Designing a minibinder for FK506-binding protein 1

How does a small protein grip an oily pocket while also satisfying the charges and backbone groups around it? That is the problem posed by FK506-binding protein 1 from Aspergillus oryzae, where an aspartate sits among aromatic side chains and the surrounding loops carry lysine and arginine. Every structure here is computed, and every binding outcome is inferred from those models, never measured.

The target sequence: MGVERKIITRGSGPSPASGDKVSIHYTGWIYDPKKANKGFQGKQFDSSRSPGRGPLVVNIGQGKVIKGWDEGVMQMSLGEKSTLTITPDYGYGDKAAGKIPANSTLIFEVELLKIN

The starting binder, 93 residues long: MSRRERLKVKILRVIRMIEHVAARFNDDQAELQEIGLKAVSVAEEYRRLMGLGPSEFEEAFLRAVGSMSVEELSKNLLFFYFLLWGHYERLSQ

Predicted structure:
């Protein structure tokens, strides 16, 4: 339960503290158990890397984002790129949220670009 | 300006409001509620323009918005951020 982090690219700087302003790139998918050969990445629902977009800036650890981001991103170091696999209780829970069905496990690929 | 371009402007305006409050340390429940209501309004306009039916998520948000905590509102605004960027990108095609 919660958030599982798997490092894709190691960072070399500090980790954010609660209340820090972080800049991140992300891509989000619905977890699909049938896609093990693709890291369980099902339907993509958003990416900050789409043309014309930039990173999202957020105050981390303050409940402004889903719990899996708050906890997962604070474990990352500056420059790190990781997969965060987020169970529903750390995501959007038992209610559907548009393209995200109820009780969805979410997969985010997140890159921590900047702290403060 | 076309109907699509006017809607893109409205959507981007709400996207920027979400970004602003996400980056800010302090939260104001009434402000977050107002942004959420604006998000529903532009999402509804998108659905009408694209010939889409009702959204369970948007309807559930409207029913609950008045009683949501700051944390619940923020989580919903993050999802609106995902949704509205998708709409903006579709209208740009």
């Amino acid at each position: 339960m919660g958030v599982e982090r798997k490092i894709i690219t190691r960072g070399s700087g500090p980790s954010p503290a609660s209340g820090d302003k972080v800049s991140i790139h992300y891509t989000g998918w619905i977890y699909d158990p049938k896609k093990a050969n693709k890291g369980f990445q099902g339907k993509q629902f958003d990416s900050s890397r789409s043309p014309g977009r930039g990173p999202l800036v957020v105050n981390i650890g303050q409940g402004k984002v889903i719990k899996g981001w708050d906890e997962g991103v604070m474990q990352m170091s500056l420059g790190e790129k990781s997969t965060l696999t987020i169970t529903p209780d750390y995501g959007y829970g038992d209610k559907a949220a548009g393209k995200i069905p109820a009780n969805s496990t979410l997969i985010f690929e997140v890159e921590l670009l900047k702290i403060n | 300006m076309s109907r699509r371009e006017r809607l893109k402007v409205k959507i981007l305006r709400v996207i920027r409001m979400i970004e602003h409050v996400a980056a800010r340390f302090n939260d104001d429940q009434a402000e977050l509620q107002e942004i959420g209501l604006k998000a529903v309004s532009v999402a509804e306009e998108y659905r009408r323009l694209m010939g889409l039916g009702p959204s369970e998520f948007e309807e559930a948000f409207l029913r609950a918005v008045g009683s949501m905590s700051v944390e619940e509102l923020s989580k919903n605004l993050l999802f609106f951020y995902f949704l509205l960027w998708g709409h903006y990108e579709r209208l740009s095609q």

The binder's fourth helix lies across the site. Its Phe82 meets the target's Tyr26, Phe45, Asp46, Trp69 and Phe108, while its Leu78 rests on target Val65 and Trp69. The end of its first helix and the following loop reach target Asn59 and Lys64. Each mutant is built from, and compared with, the best design so far, the incumbent.

1. Which way does binding move with F25E and Y81Q? It is predicted to deteriorate sharply. In the incumbent, the backbone of loop residue Phe25 hydrogen-bonds to target Lys64, and Tyr81, in the fourth helix, leans on target Leu56. Glutamine may cover that leucine poorly, but the mutant cannot be placed reliably on the target, so its contacts offer no explanation.

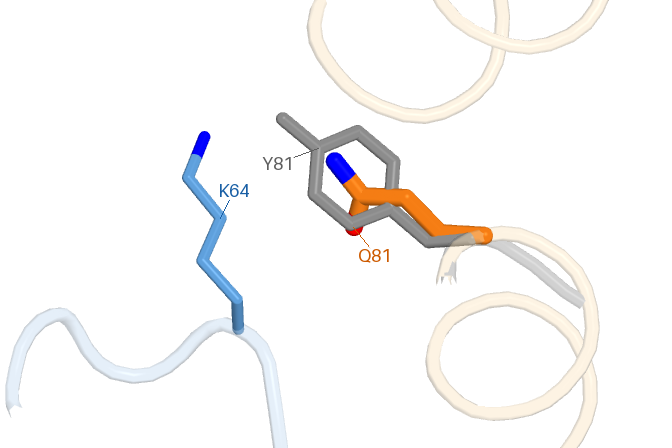
Y81Q near target Lys64, with the old binder laid onto the new pose, the old side chain gray, the new one orange and target residues blue. These views use one predicted model apiece and draw its polar contacts as dashes; a bond that most other predictions lack is treated as absent in the text.

2. What follows from V21E, A23T, K75Y and L78F? Predicted binding becomes much weaker. In the first helix, Glu21 and Thr23 add contacts with target Lys64 and Lys21, respectively. In the fourth, Phe78 spreads onto target Leu56 and Ile66, while Tyr75 lacks lysine's backbone hydrogen bond to target Tyr92. Contacts with target Ala97 and Ile100 also loosen, so the larger rings may unseat the helix.

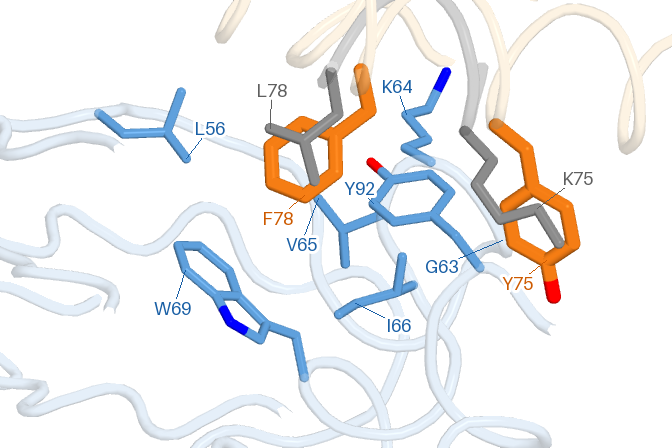
L78F and K75Y among target Leu56, Val65, Ile66, Trp69 and Tyr92.

3. Is binding lost with R24S, F25Q, N26Q and S74L? Yes, it declines in the model. In the binder's loop, Ser24 gains a backbone hydrogen bond to target Asn59 as neighbouring Ala23 loses its own. Binder Gln25 gives up the bond to target Lys64, which binder Gln26 only grazes and Leu74 still touches. A less secure loop may be responsible, though no mutation is isolated.

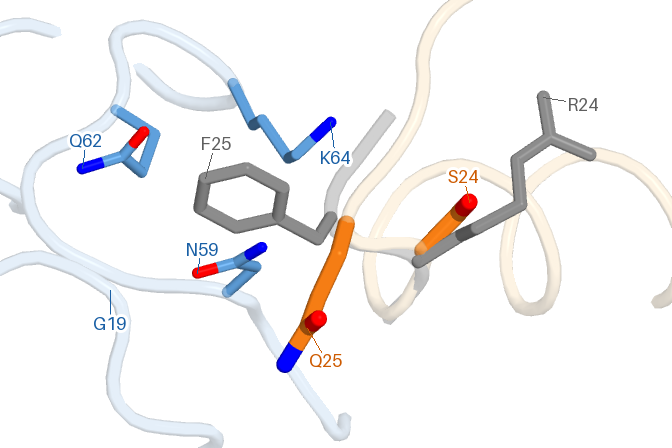
R24S and F25Q beside target Gly19, Asn59, Gln62 and Lys64.

4. In which direction do A22L, F57Y and L78V shift binding? Neither, as predicted binding is about the same. Binder Leu22 keeps the backbone pairing with target Asn59, and Tyr57, in the third helix, stays on target Ala97. The shorter Val78 and binder Phe82 both lose target Trp69. New hydrogen bonds from binder Ser74 and Lys75 to the target's backbone perhaps compensate.

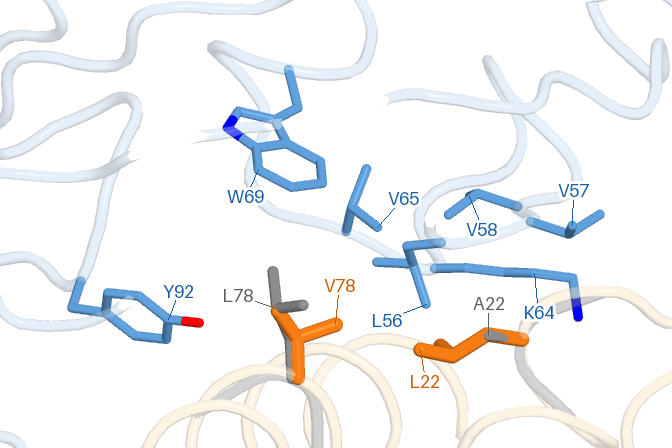
A22L and L78V with target Val57, Lys64, Val65 and Trp69.

5. What do E71N and K75Y do to binding? It is expected to become far weaker. In the fourth helix, Asn71 still touches target Gly63, and Tyr75 adds target Val65 while keeping the backbone bond to Tyr92. Losing that bond therefore cannot explain both tyrosine mutants. Binder Phe82 parts from target Trp69, suggesting again that bulk at position 75 disturbs the helix's seating.

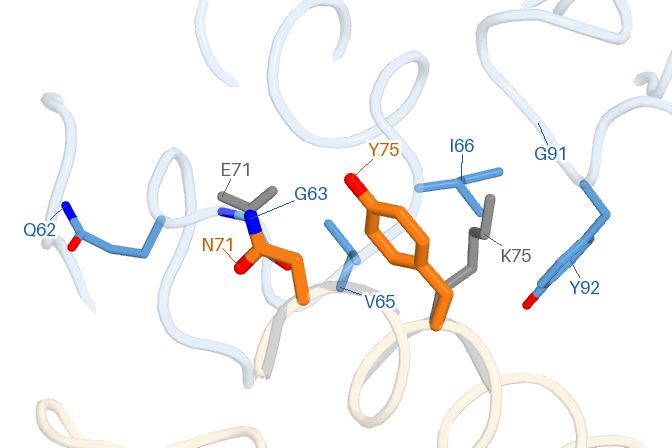
K75Y and E71N near target Gly63, Val65, Ile66 and Tyr92.

6. Do V21D and A22H cost any binding? Yes, predicted binding declines. In the first helix, Asp21 forms a salt bridge with target Lys64, and His22 reaches target Leu56. But the backbone of binder residues 23 to 25 loses its hydrogen bonds to target Asn59 and Lys64. The charge pair and new hydrogen bonds nearby apparently fail to repay that rearrangement.

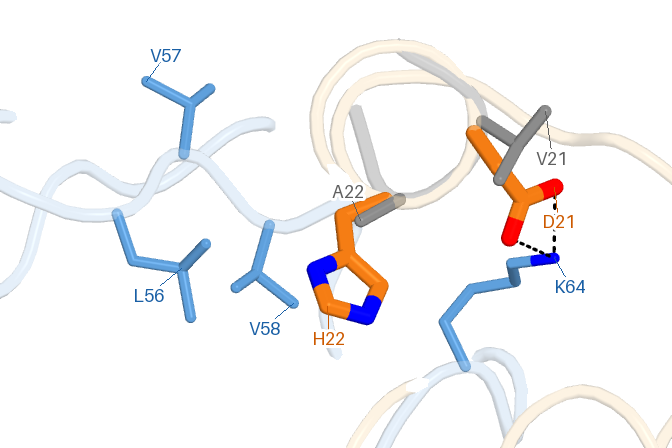
A22H and V21D beside target Leu56, Val57, Val58 and Lys64.

7. Where do A22L, R24E and F25G take binding? It improves in the prediction, and this mutant becomes the incumbent. Binder Leu22 now lies against target Lys64. Binder Glu24 replaces a positive charge near target lysines and forms a salt bridge with Lys21. Binder Gly25 makes little contact, but its flexibility may let the loop settle. The credit belongs to the combination.

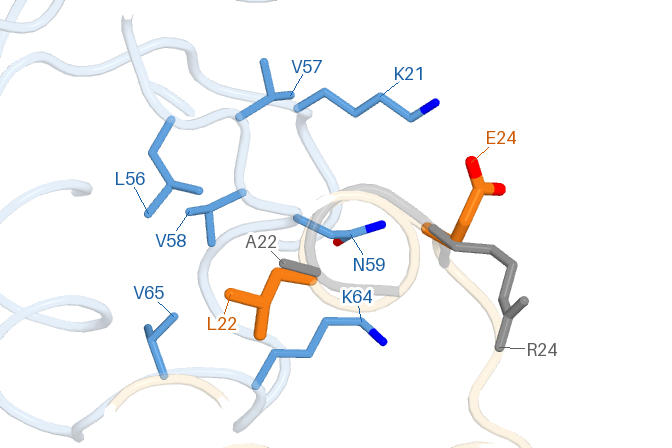
A22L and R24E with target Lys21, Asn59 and Lys64.

8. What is the consequence of L78S and F82I? Modelled binding becomes much weaker. Binder Ser78 hydrogen-bonds to the backbone of target Lys64 but abandons Ile66 and Trp69. Binder Ile82 retains target Phe45 and Asp46 while losing Tyr26, Trp69 and Phe108. The likely cost is an underfilled hydrophobic pocket, for which a polar contact at the rim is a poor exchange.

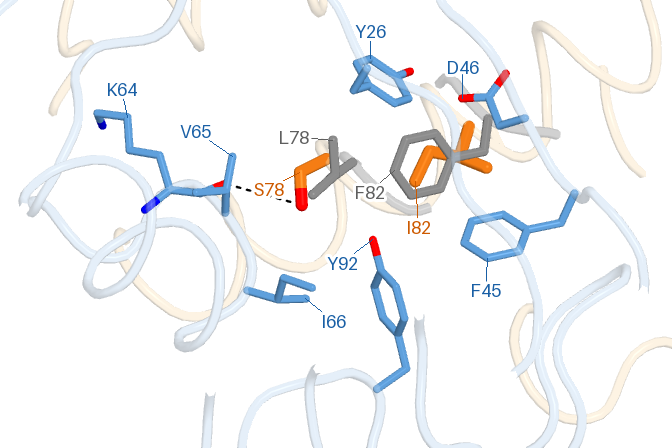
F82I and L78S among target Tyr26, Phe45, Asp46, Lys64 and Val65.

9. Is binding lost with F82H and E89S? No, a slight gain is predicted, and both mutations pass into the incumbent. Binder His82 keeps a ring in the pocket, trading target Trp69 and Phe108 for hydrogen bonds to Asp46 and Tyr92. Farther along the helix, Ser89 gives up glutamate's bonds to target Ser50 and Arg53 but removes a negative charge near Asp46. Either change could suit that aspartate.

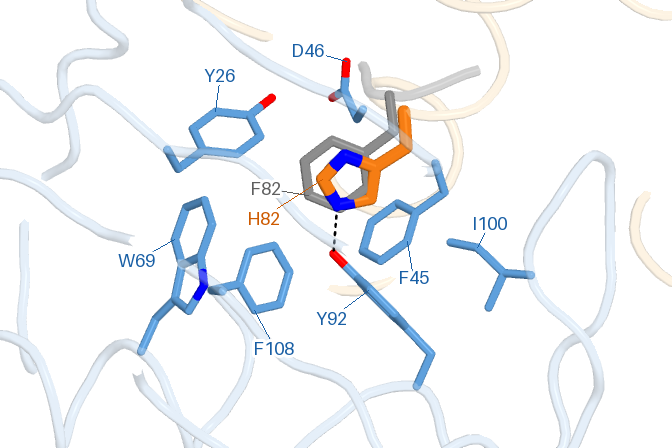
F82H amid target Tyr26, Phe45, Asp46, Trp69 and Tyr92.

10. How does binding shift with E71K, F79A, H82F and S89E? It is computed to improve, giving a new incumbent. Binder Phe82 and Glu89 return, regaining the aromatic pocket and target Arg53, so only E71K and F79A distinguish this design from mutant 7. Binder Lys71 still touches target Gly63. Binder Ala79 covers less surface than phenylalanine but recovers a backbone hydrogen bond to target Tyr92. Its small size may let the target's loop settle against binder Phe57, which gains target Ala96 and Gly98.

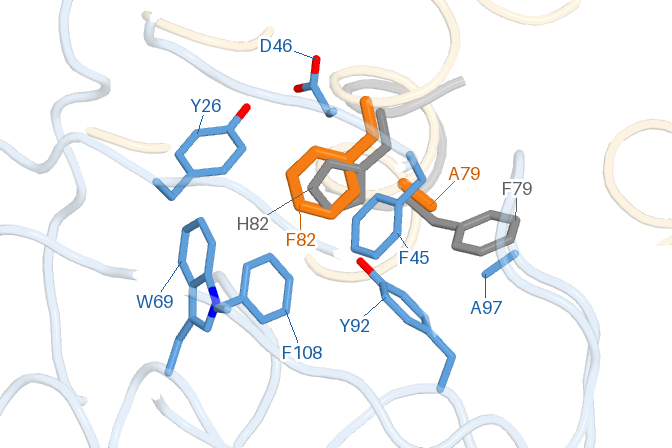
H82F and F79A with target Tyr26, Trp69, Tyr92, Ala97 and Phe108.

11. What effect do A60S and L83R have? Essentially none on predicted binding, so the incumbent stays. Position 60, in the third helix, has no lasting target contact either way. Arg83, in the fourth, lies against target Gly98 and Lys99 as leucine does, plausibly using the hydrocarbon part of its side chain.

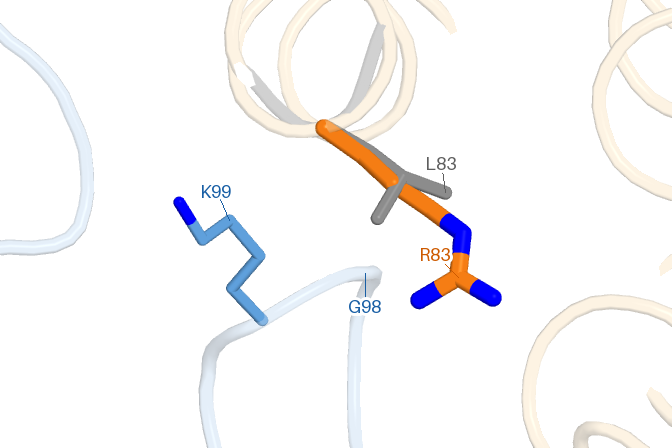
L83R beside target Gly98 and Lys99.

12. Does binding suffer with L22H, F57L, K75W and A79V? Yes, it is predicted to fall steeply. Binder His22 preserves its position's contacts, but binder Leu57 loses target Ala96 and Ala97. Binder Trp75 turns toward the backbone of target Gly63 and Val65, and neither it nor binder Val79 hydrogen-bonds to target Tyr92. Binder Leu78 leaves target Val65 and Trp69. A large ring at 75 is again suspect, though never tested alone.

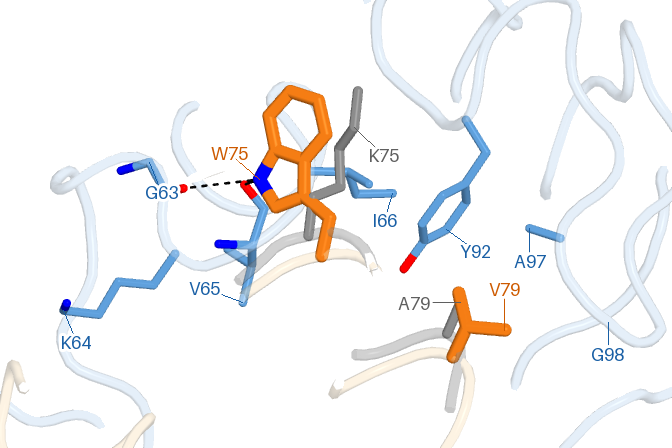
K75W and A79V near target Gly63, Val65, Tyr92 and Ala97.

13. Do N26S, A30E and S55D move binding up or down? The model shows no clear change. Binder Ser26 only brushes target Lys64, like the asparagine it replaces. Glu30, in the second helix, and Asp55, in a binder loop, make no stable target contact, which probably explains why their charges matter little. The incumbent stands.

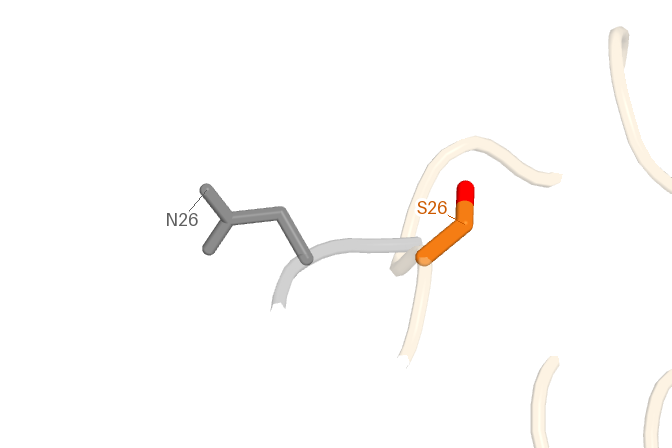
N26S, with no target residue close enough to draw.

14. What comes of F57Y and K71E? Predicted binding is about unchanged, and neither mutation is kept. Binder Tyr57 covers target Ala96, Ala97 and Gly98 just as phenylalanine does, while binder Glu71 only skims target Gly63. Tolerance of this charge reversal hints that F79A matters more than E71K in mutant 10, although F57Y could mask a loss.

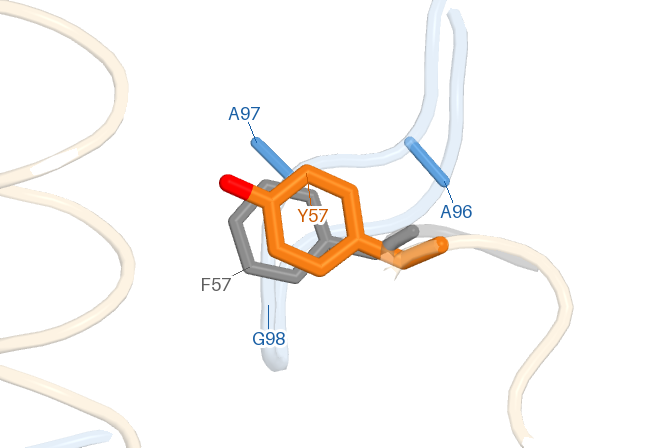
F57Y against target Ala96, Ala97 and Gly98.

The best design overall is mutant 10, which carries A22L, R24E, F25G, E71K and F79A. It is predicted to bind far better than the start, with a confidently modelled interface.

Its sequence: MSRRERLKVKILRVIRMIEHVLAEGNDDQAELQEIGLKAVSVAEEYRRLMGLGPSEFEEAFLRAVGSMSVKELSKNLLAFYFLLWGHYERLSQ

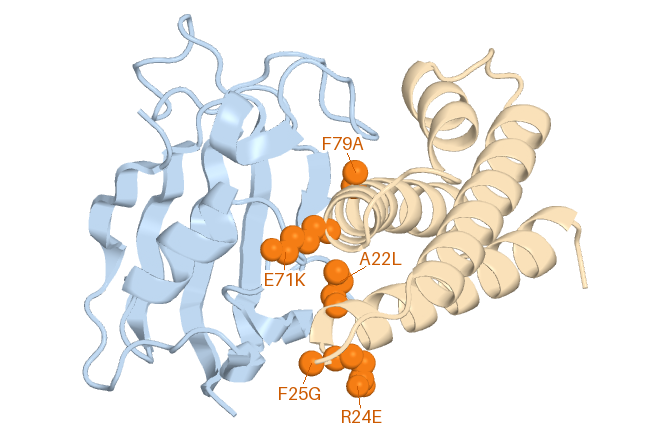
The final complex, with the target pale blue, the binder pale orange and side chains that differ from the start as orange spheres.

So what does this target want? The predictions favor a helix that fills the pocket, with leucine at binder position 78 against target Val65 and Trp69 and a flat ring at 82. Phenylalanine serves there, as does histidine when paired with binder Ser89. Along that helix they favor lysine at 75 and a small residue at 79, both beside target Tyr92, while binder Tyr81 and Trp85 cover target Leu56 and Arg53.

At the rim, the models favor an aromatic residue at binder position 57. They also favor binder Leu22, Glu24 and Gly25 together, a stretch whose backbone bonds to target Asn59 and Lys64, with binder Asp27 pairing with that lysine. They discourage large rings at binder position 75, shrinking 78 and 82 together, and trading the loop's backbone bonds for new side-chain contacts, though each warning rests on mutations made in combination.